# Antibody substitutions against a TMTC2-like protein

The target is protein O-mannosyl-transferase TMTC2-like, from Clupeocephala: MAQKAAELDSSESDVLFSAAHMLRQASLNEAVERYYGKAADLRPDHPAALMNLGVILHLNGKLKEAESNYLRVLQLKPDLITQSNLHKLWNVMQKQGLRASGT

The starting antibody Fv, with heavy and light chains each numbered sequentially: VH: EVQLVQSGAEVKKPGASVKVSCKASGYLSIRDAIHWVRQAPGQGLEWIGGILLILGTTVYRRKFQGRVTMTADTSTSTVYMELSSLRSEDTAVYYCARAGLIAAFDVWGQGTLVTVSS VL: DVQVTQSPSSLSASVGDRVTITCRSSQSGSPYSIGDNISWYLHKPGKAPQLLIYEASNLASGVPDRFSGSGSGTDFTLTISSLQPEDFATYYCMQIGDSPITFGQGTKVEIK

Predicted complex (target, then binder):
């Protein structure tokens, strides 16, 4: 039962991931955020799920939530793309007067 | 504004190691990353790796993996790059560079010539 | 690895000329990457590289406005609207939006 439930969660996460990717190509970013959010809930320590969620939160202007996802990715593994996105995010936060981590 | 000042030129024999320092002469944000780029004689620029200061995490170009180590001492605003098992083709000028709130290297050190010869 | 190819590899021009250098990446940036991550640098022998343009089109602080950048996707351009004697240098484009970070081969600009 537990192994089958874990297999279903992974398969459901993959389906949500694919659906969100198609919606992002169609520029439906609000729906993408919901699908990536669900995918990340199913795979809470998966760098790609966190990164996808971080990116869409960033694009949707939810800057503190995006920061949390990017930092979590970097704690799990080093990643240049995530570092670059995080720096751009911090630039936006600074321009808006939002407090970034490490300030 | 931030300036990066590197340690002086080094002459090494094959098989040795070199450790180059890069000291910031102003405030270096813990959200900055410091990268290392080299230029061998007659060649273009080659990225070696970088360190993100807030986490101390490093990313190295695959060809240097296992031979390079980057560390930071935030108390002295200094970053180090150590390259081991030196070969003659490692002869180059080594630069440190900052990546901050932009996706680019906006501040560069003056460069450190490392010469590897028998 | 994302390959970044510059064109031309060298050129000769006179003071006052308009100069255009192109940079082509082997693929668009990663779908995880936000925005365009191409930057342009000027490099003179014995000196550190100098940032000119970041994120494809933004002029770096202290850089004269005769320098401009354009492009998106895989094709990017650096333009010098009126070449000055101090612009004799090698120019590099760089992508930072995918690992590893890569530079173009360089374009040497010689003043006649």
């Amino acid at each position: 039962m537990a192994q089958k439930a874990a297999e279903l969660d992974s398969s459901e996460s993959d389906v949500l991931f694919s659906a969100a990717h198609m919606l992002r190509q169609a520029s439906l970013n609000e729906a993408v955020e919901r699908y990536y959010g669900k995918a990340a809930d199913l795979r809470p320590d998966h760098p790609a799920a966190l990164m996808n969620l971080g990116v869409i939160l960033h694009l949707n202007g939810k800057l503190k939530e995006a920061e949390s996802n990017y930092l979590r990715v970097l704690q799990l593994k080093p990643d240049l793309i995530t570092q670059s996105n995080l720096h751009k995010l911090w630039n936006v936060m600074q321009k808006q007067g939002l407090r970034a981590s490490g300030t | 504004e931030v300036q990066l000042v590197q340690s002086g030129a080094e002459v090494k024999k094959p098989g040795a190691s070199v450790k180059v320092s890069c000291k910031a002469s102003g405030y270096l944000s813990i959200r900055d990353a410091i990268h290392w780029v080299r230029q061998a004689p007659g060649q273009g620029l080659e990225w070696i790796g970088g360190i993100l200061l807030i986490l101390g995490t490093t990313v190295y170009r695959r060809k240097f993996q296992g031979r390079v180590t980057m560390t930071a001492d935030t108390s002295t605003s200094t970053v180090y790059m150590e390259l081991s098992s030196l070969r003659s083709e490692d002869t180059a000028v080594y630069y440190c560079a900052r990546a901050g709130l932009i996706a680019a290297f906006d501040v560069w050190g003056q460069g450190t010539l490392v010469t590897v010869s028998s | 690895d994302v390959q970044v190819t510059q064109s031309p590899s060298s050129l000769s021009a006179s003071v006052g000329d308009r100069v255009t250098i192109t940079c082509r990446s082997s693929q668009s940036g990663s779908p995880y990457s936000i925005g365009d991550n191409i930057s342009w640098y000027l490099h003179k022998p014995g000196k550190a590289p100098q940032l000119l343009i970041y994120e494809a089109s933004n002029l770096a602080s202290g850089v004269p406005d005769r320098f401009s950048g354009s492009g998106s996707g895989t094709d990017f351009t650096l333009t010098i609207s009126s070449l000055q004697p101090e612009d004799f240098a090698t120019y590099y484009c760089m992508q930072i939006g995918d690992s590893p970070i890569t530079f173009g081969q360089g374009t040497k600009v010689e003043i006649k």

All structures and binding effects described here are computed predictions, not laboratory measurements.

## Design 1

Heavy A103, which grazes target S84 and K88, becomes G, and light D98, which grazes target I81, becomes S. Would the complex be more or less stable?

Result: About equally stable, as predicted. Heavy G103 brushes target H87 and light S98 brushes I81, so both remain marginal. The parent stays.

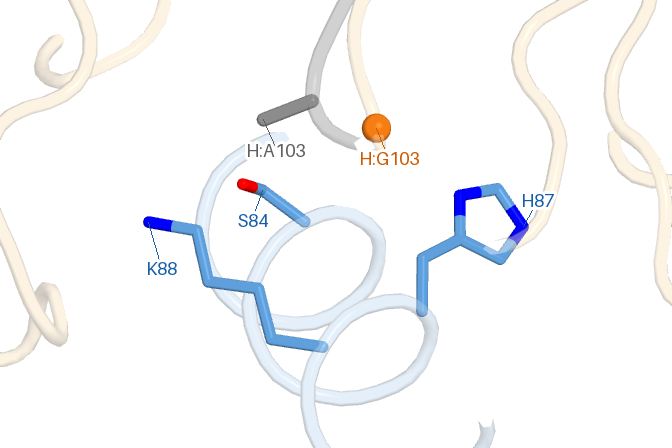
Heavy A to G at position 103 near target S84, H87 and K88, with the old side chain gray, the new orange and target residues blue. Throughout, dashed lines are the polar contacts of just the one model drawn; some don't hold up in repeat predictions, and the text doesn't count them.

## Design 2

The heavy chain takes R to T at position 31 and D to E at 32. R31 rests on target W90 and A100 and makes a backbone hydrogen bond to target H87, which D32 only skims. Does this variant match, exceed or fall short of the parent's binding?

Result: It is predicted to fall far short. The antibody cannot be placed reliably on the target, so neither substitution can be singled out.

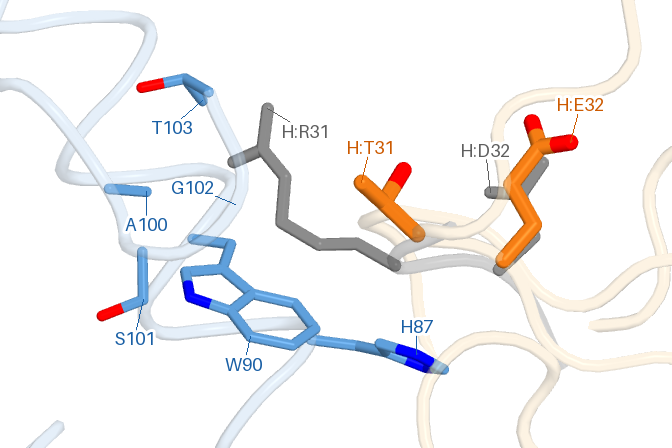
Heavy R to T at 31 and D to E at 32, overlaid on the parent's pose near target H87, W90 and A100.

## Design 3

Light G97, at the fringe of target I81, becomes S. Is this variant worth making for tighter binding?

Result: Probably not; predicted binding looks unchanged. Light S97 hardly reaches I81 either, which may be why. The parent stays.

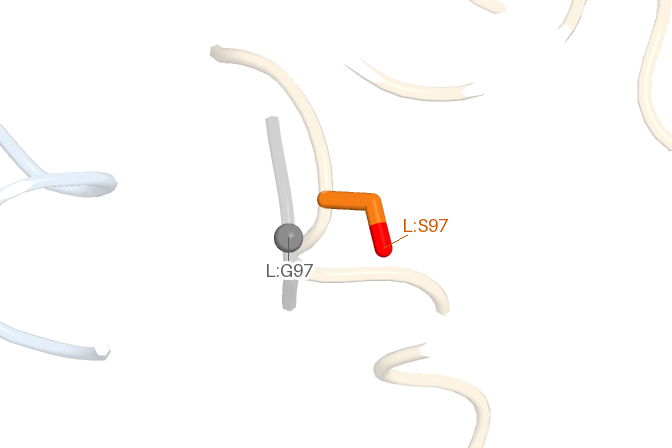
Light G to S at position 97, with no target residue near enough to draw.

## Design 4

Heavy A99, which skims target H87, becomes I, and light S33, which skims target I81 and N85, becomes A. Would replacing the parent with this variant improve binding?

Result: Yes, a predicted improvement, and this becomes the parent. Heavy I99 packs against target H87, although heavy R31 loses its backbone bond there, and light A33 remains peripheral. The larger hydrophobic side chain may fill a gap, but neither substitution is tested alone.

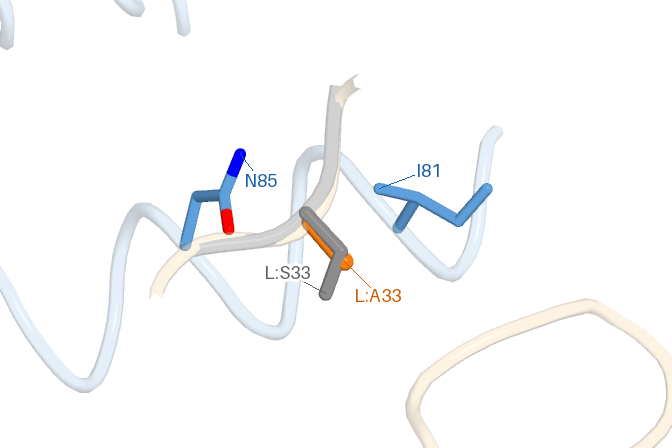
Light S to A at position 33 beside target I81 and N85.

## Design 5

G becomes S at both heavy 100, whose backbone bonds to target H87, and light 97, which brushes target I81. Is binding stronger or weaker?

Result: Stronger in the prediction, and both substitutions carry forward. Each serine keeps the glycine's contact, and heavy L101 gains a backbone hydrogen bond to target N91. Light S97 alone is neutral on the earlier parent, suggesting that heavy S100 helps, perhaps by steadying its loop.

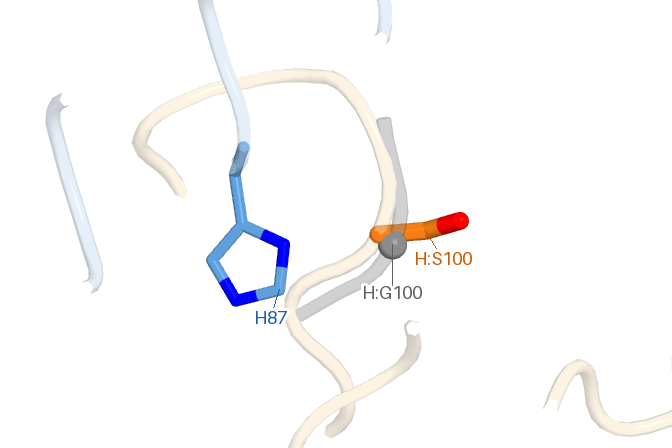
Heavy G to S at position 100 beside target H87.

## Design 6

The heavy chain takes V to S at position 59 and A to E at 103. In this parent, V59 lies against target P78 and L80, and A103 against target K88. Does the pair affect binding?

Result: It seems to: predicted binding weakens sharply. Heavy S59 keeps only L80, while heavy E103 meets target S84 and hydrogen-bonds to H87. The backbone bonds from heavy S100 and L101 disappear. Lost hydrophobic contact, a disturbed CDR-H3 or both could be responsible.

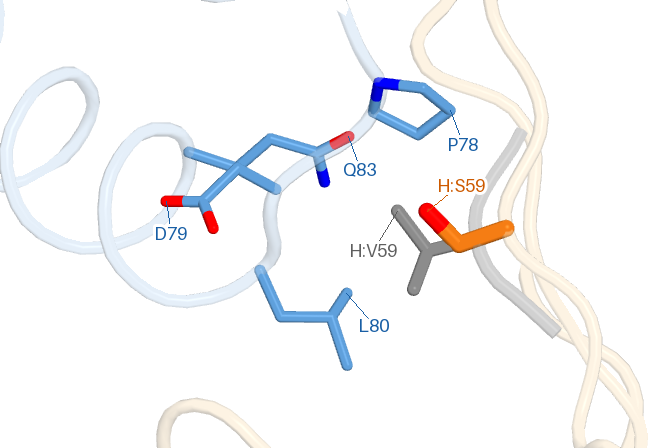
Heavy V to S at position 59 near target P78, D79, L80 and Q83.

## Design 7

Heavy L52, which sits in CDR-H2 against target Q83, becomes R. Would the complex gain or lose stability?

Result: It is predicted to be far less stable. Heavy R52 only grazes target L71, L74, Q83, L86 and W90, and heavy L55 loses its hold on L74. This largely hydrophobic patch probably accommodates a long, charged side chain poorly.

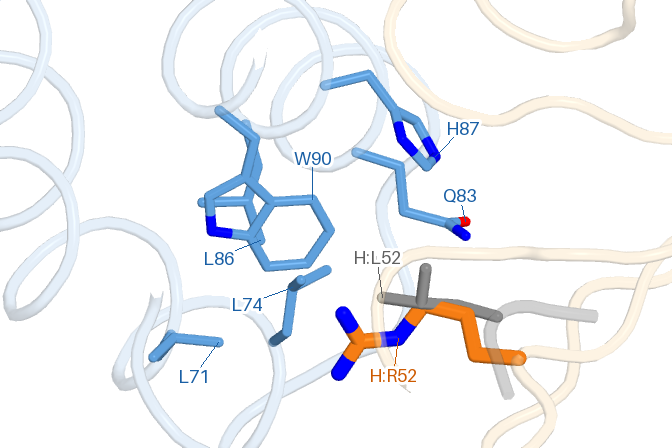
Heavy L to R at position 52 among target L71, L74, Q83, L86 and W90.

## Design 8

Heavy T57, scarcely in contact with target L74 and Q83, becomes Y. Does the variant retain, surpass or trail the parent's binding?

Result: It trails in the prediction. Heavy Y57 packs against target L74 and P78 with nothing lost elsewhere, so the contacts do not explain the decline.

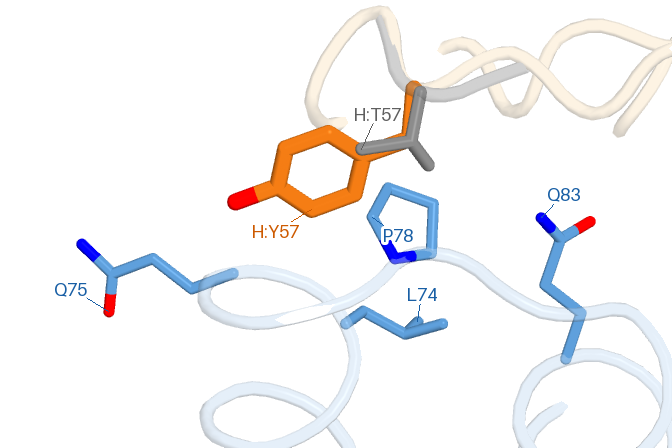
Heavy T to Y at position 57 near target L74, P78 and Q83.

## Design 9

Light P100, a CDR-L3 residue that skims target L80, becomes S. If tighter binding is the goal, is this one worth synthesizing?

Result: Likely yes; predicted binding improves, and this becomes the parent. Light S100 still only skims L80, but light A33 now packs against target I81, light D36 makes a backbone bond to target K88, and heavy I54 meets target S101. Light S99 and I101 lose their packing with L80. Removing the rigid proline may let the interface resettle.

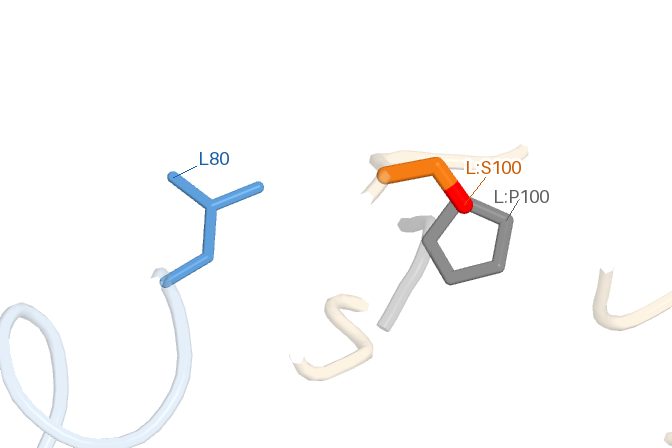
Light P to S at position 100 beside target L80.

## Design 10

Heavy I54, which contacts target S101, becomes T. Light Y32, which lies on target M51 and N52 with a backbone bond to N85, becomes F. Would switching to this variant be an advance?

Result: No, a sideways move in predicted binding, and the parent stays. Heavy T54 meets target W90. Light F32 keeps the tyrosine's contacts, suggesting the hydroxyl is dispensable.

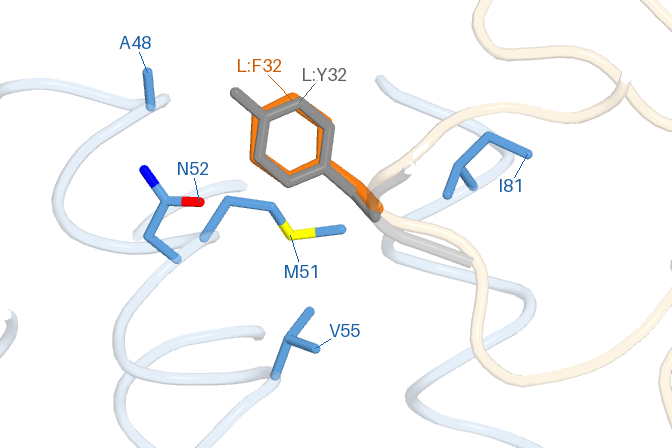
Light Y to F at position 32 near target M51, N52 and V55.

## Design 11

The light chain takes N to D at position 37 and S to D at 97. N37 hydrogen-bonds to target K88, and S97 brushes target L80 and I81. Which word fits the new binding, stronger or weaker?

Result: Neither; it is predicted to be about equal, and the parent stays. Light D37 forms a salt bridge with target K88 and a hydrogen bond to S84, while light D97 remains marginal. Light D36 loses its backbone bond to K88, possibly offsetting the gains.

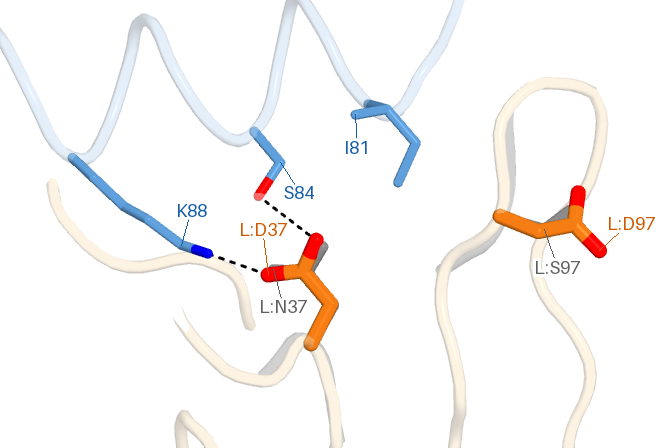
Light N to D at 37 and S to D at 97 near target I81, S84 and K88.

## Design 12

Heavy R31, resting on target W90, A100 and T103, becomes L. Heavy L101, resting on target W90 and N91 with a backbone bond to the latter, becomes V. Does binding change?

Result: Apparently so: modelled binding weakens. Heavy L31 contacts target W90 and R99 and gains a backbone bond to H87. Heavy V101 keeps the packing but loses the N91 bond. That loss, or reduced contact with the target's C-terminal tail, may account for the drop.

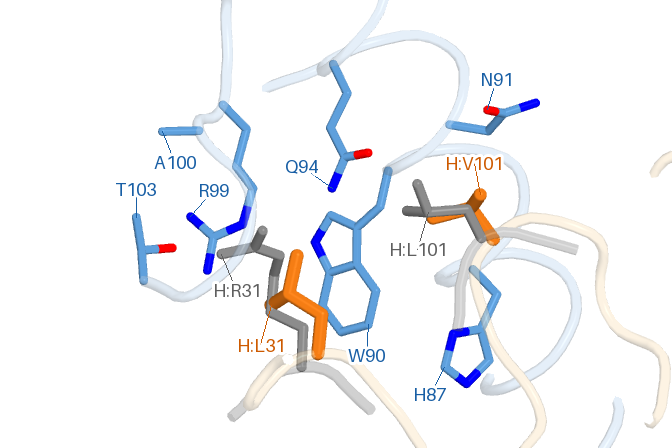
Heavy R to L at 31 and L to V at 101 near target H87, W90, N91 and R99.

## Design 13

Heavy L52, packed against target Q83, becomes K. Would this make the complex more or less stable?

Result: Less stable, as computed. Heavy K52 reaches target L74, Q83, H87 and W90 and hydrogen-bonds to H87. The cost of burying a charge probably outweighs these contacts, consistent with the arginine outcome.

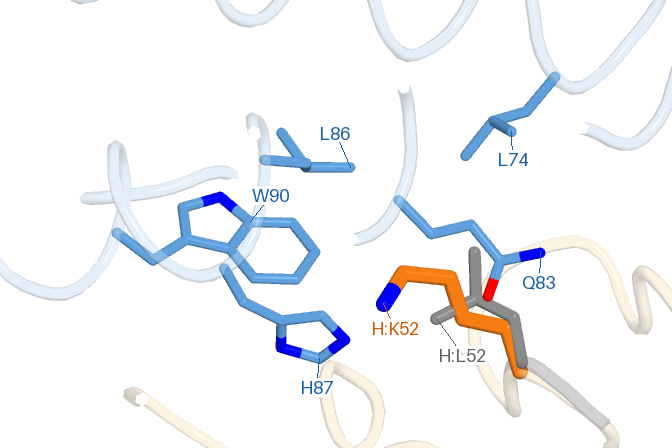
Heavy L to K at position 52 among target L74, Q83, H87 and W90.

## Design 14

Light Y32, lying on target M51 and N52 and backbone-bonded to N85, becomes Q. Does binding match, exceed or fall short of the parent's?

Result: It is predicted to match, and the parent stays. Light Q32 keeps the M51 contact and N85 bond and hydrogen-bonds to N52. An aromatic ring appears unnecessary here.

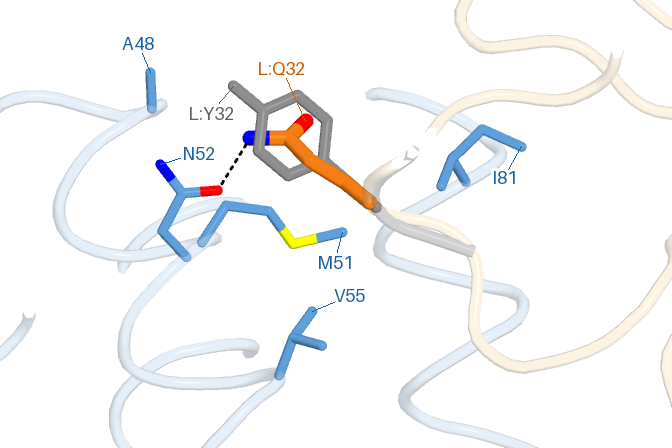
Light Y to Q at position 32 near target M51, N52 and V55.

## Design 15

Heavy S100 becomes A and light D36 becomes E. The old residues make backbone bonds to target H87 and K88, respectively. Does this variant merit synthesis as a tighter binder?

Result: Probably not; expected binding is about the same, and the parent stays. Both bonds persist, plausibly because they depend little on these side chains.

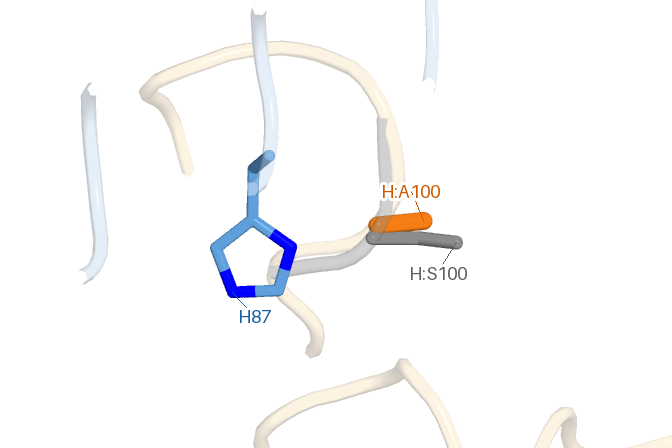
Heavy S to A at position 100 beside target H87.

## Design 16

The heavy chain takes L to Y at position 101 and A to H at 103. L101 contacts target W90 and N91, with a backbone bond to N91, while A103 grazes target S84 and K88. Would trading the parent for this variant help?

Result: No, a predicted setback. Heavy Y101 keeps only its N91 packing, heavy H103 meets S84, and heavy S100 loses its bond to target H87. The bulkier pair may displace CDR-H3.

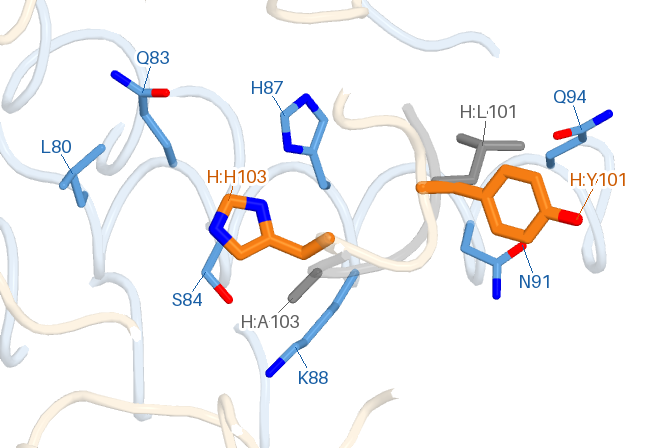
Heavy L to Y at 101 and A to H at 103 near target S84, H87, K88 and N91.

## What the predictions favor

Design 9 is the best overall, predicted to bind far better than the start, with a confidently modelled interface. It carries heavy A to I at 99 and G to S at 100, plus light S to A at 33, G to S at 97 and P to S at 100.

Its sequence: VH: EVQLVQSGAEVKKPGASVKVSCKASGYLSIRDAIHWVRQAPGQGLEWIGGILLILGTTVYRRKFQGRVTMTADTSTSTVYMELSSLRSEDTAVYYCARISLIAAFDVWGQGTLVTVSS VL: DVQVTQSPSSLSASVGDRVTITCRSSQSGSPYAIGDNISWYLHKPGKAPQLLIYEASNLASGVPDRFSGSGSGTDFTLTISSLQPEDFATYYCMQISDSSITFGQGTKVEIK

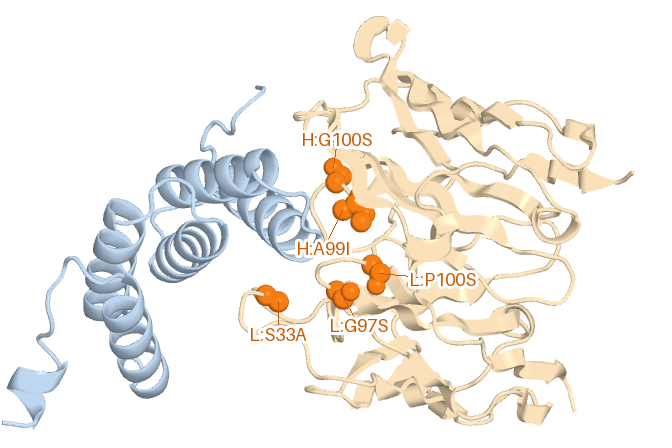
The final complex, with the target pale blue, the antibody pale orange and side chains that differ from the start as orange spheres.

On the heavy chain, the predictions favor hydrophobic I99 and L101 flanking a small S or A at 100, with backbone bonds to target H87 and N91 intact. They also favor keeping heavy L52 against target Q83, heavy V59 against target P78 and L80, and heavy R31 against target W90 and the tail.

On the light chain, they favor S over P at 100. Position 32 tolerates Y, F or Q, each keeping the backbone bond to target N85, and polar or acidic residues at 36 and 37 suit target K88. Light I34 lies against target V55, H58 and L59, though it is never varied.

The predictions argue against positive charge at heavy 52 and tyrosine at heavy 57. Bulk at heavy 103 and replacements at heavy 31, 59 or 101 also look risky, although that evidence comes only from paired substitutions. Extra contacts alone do not ensure better predicted binding.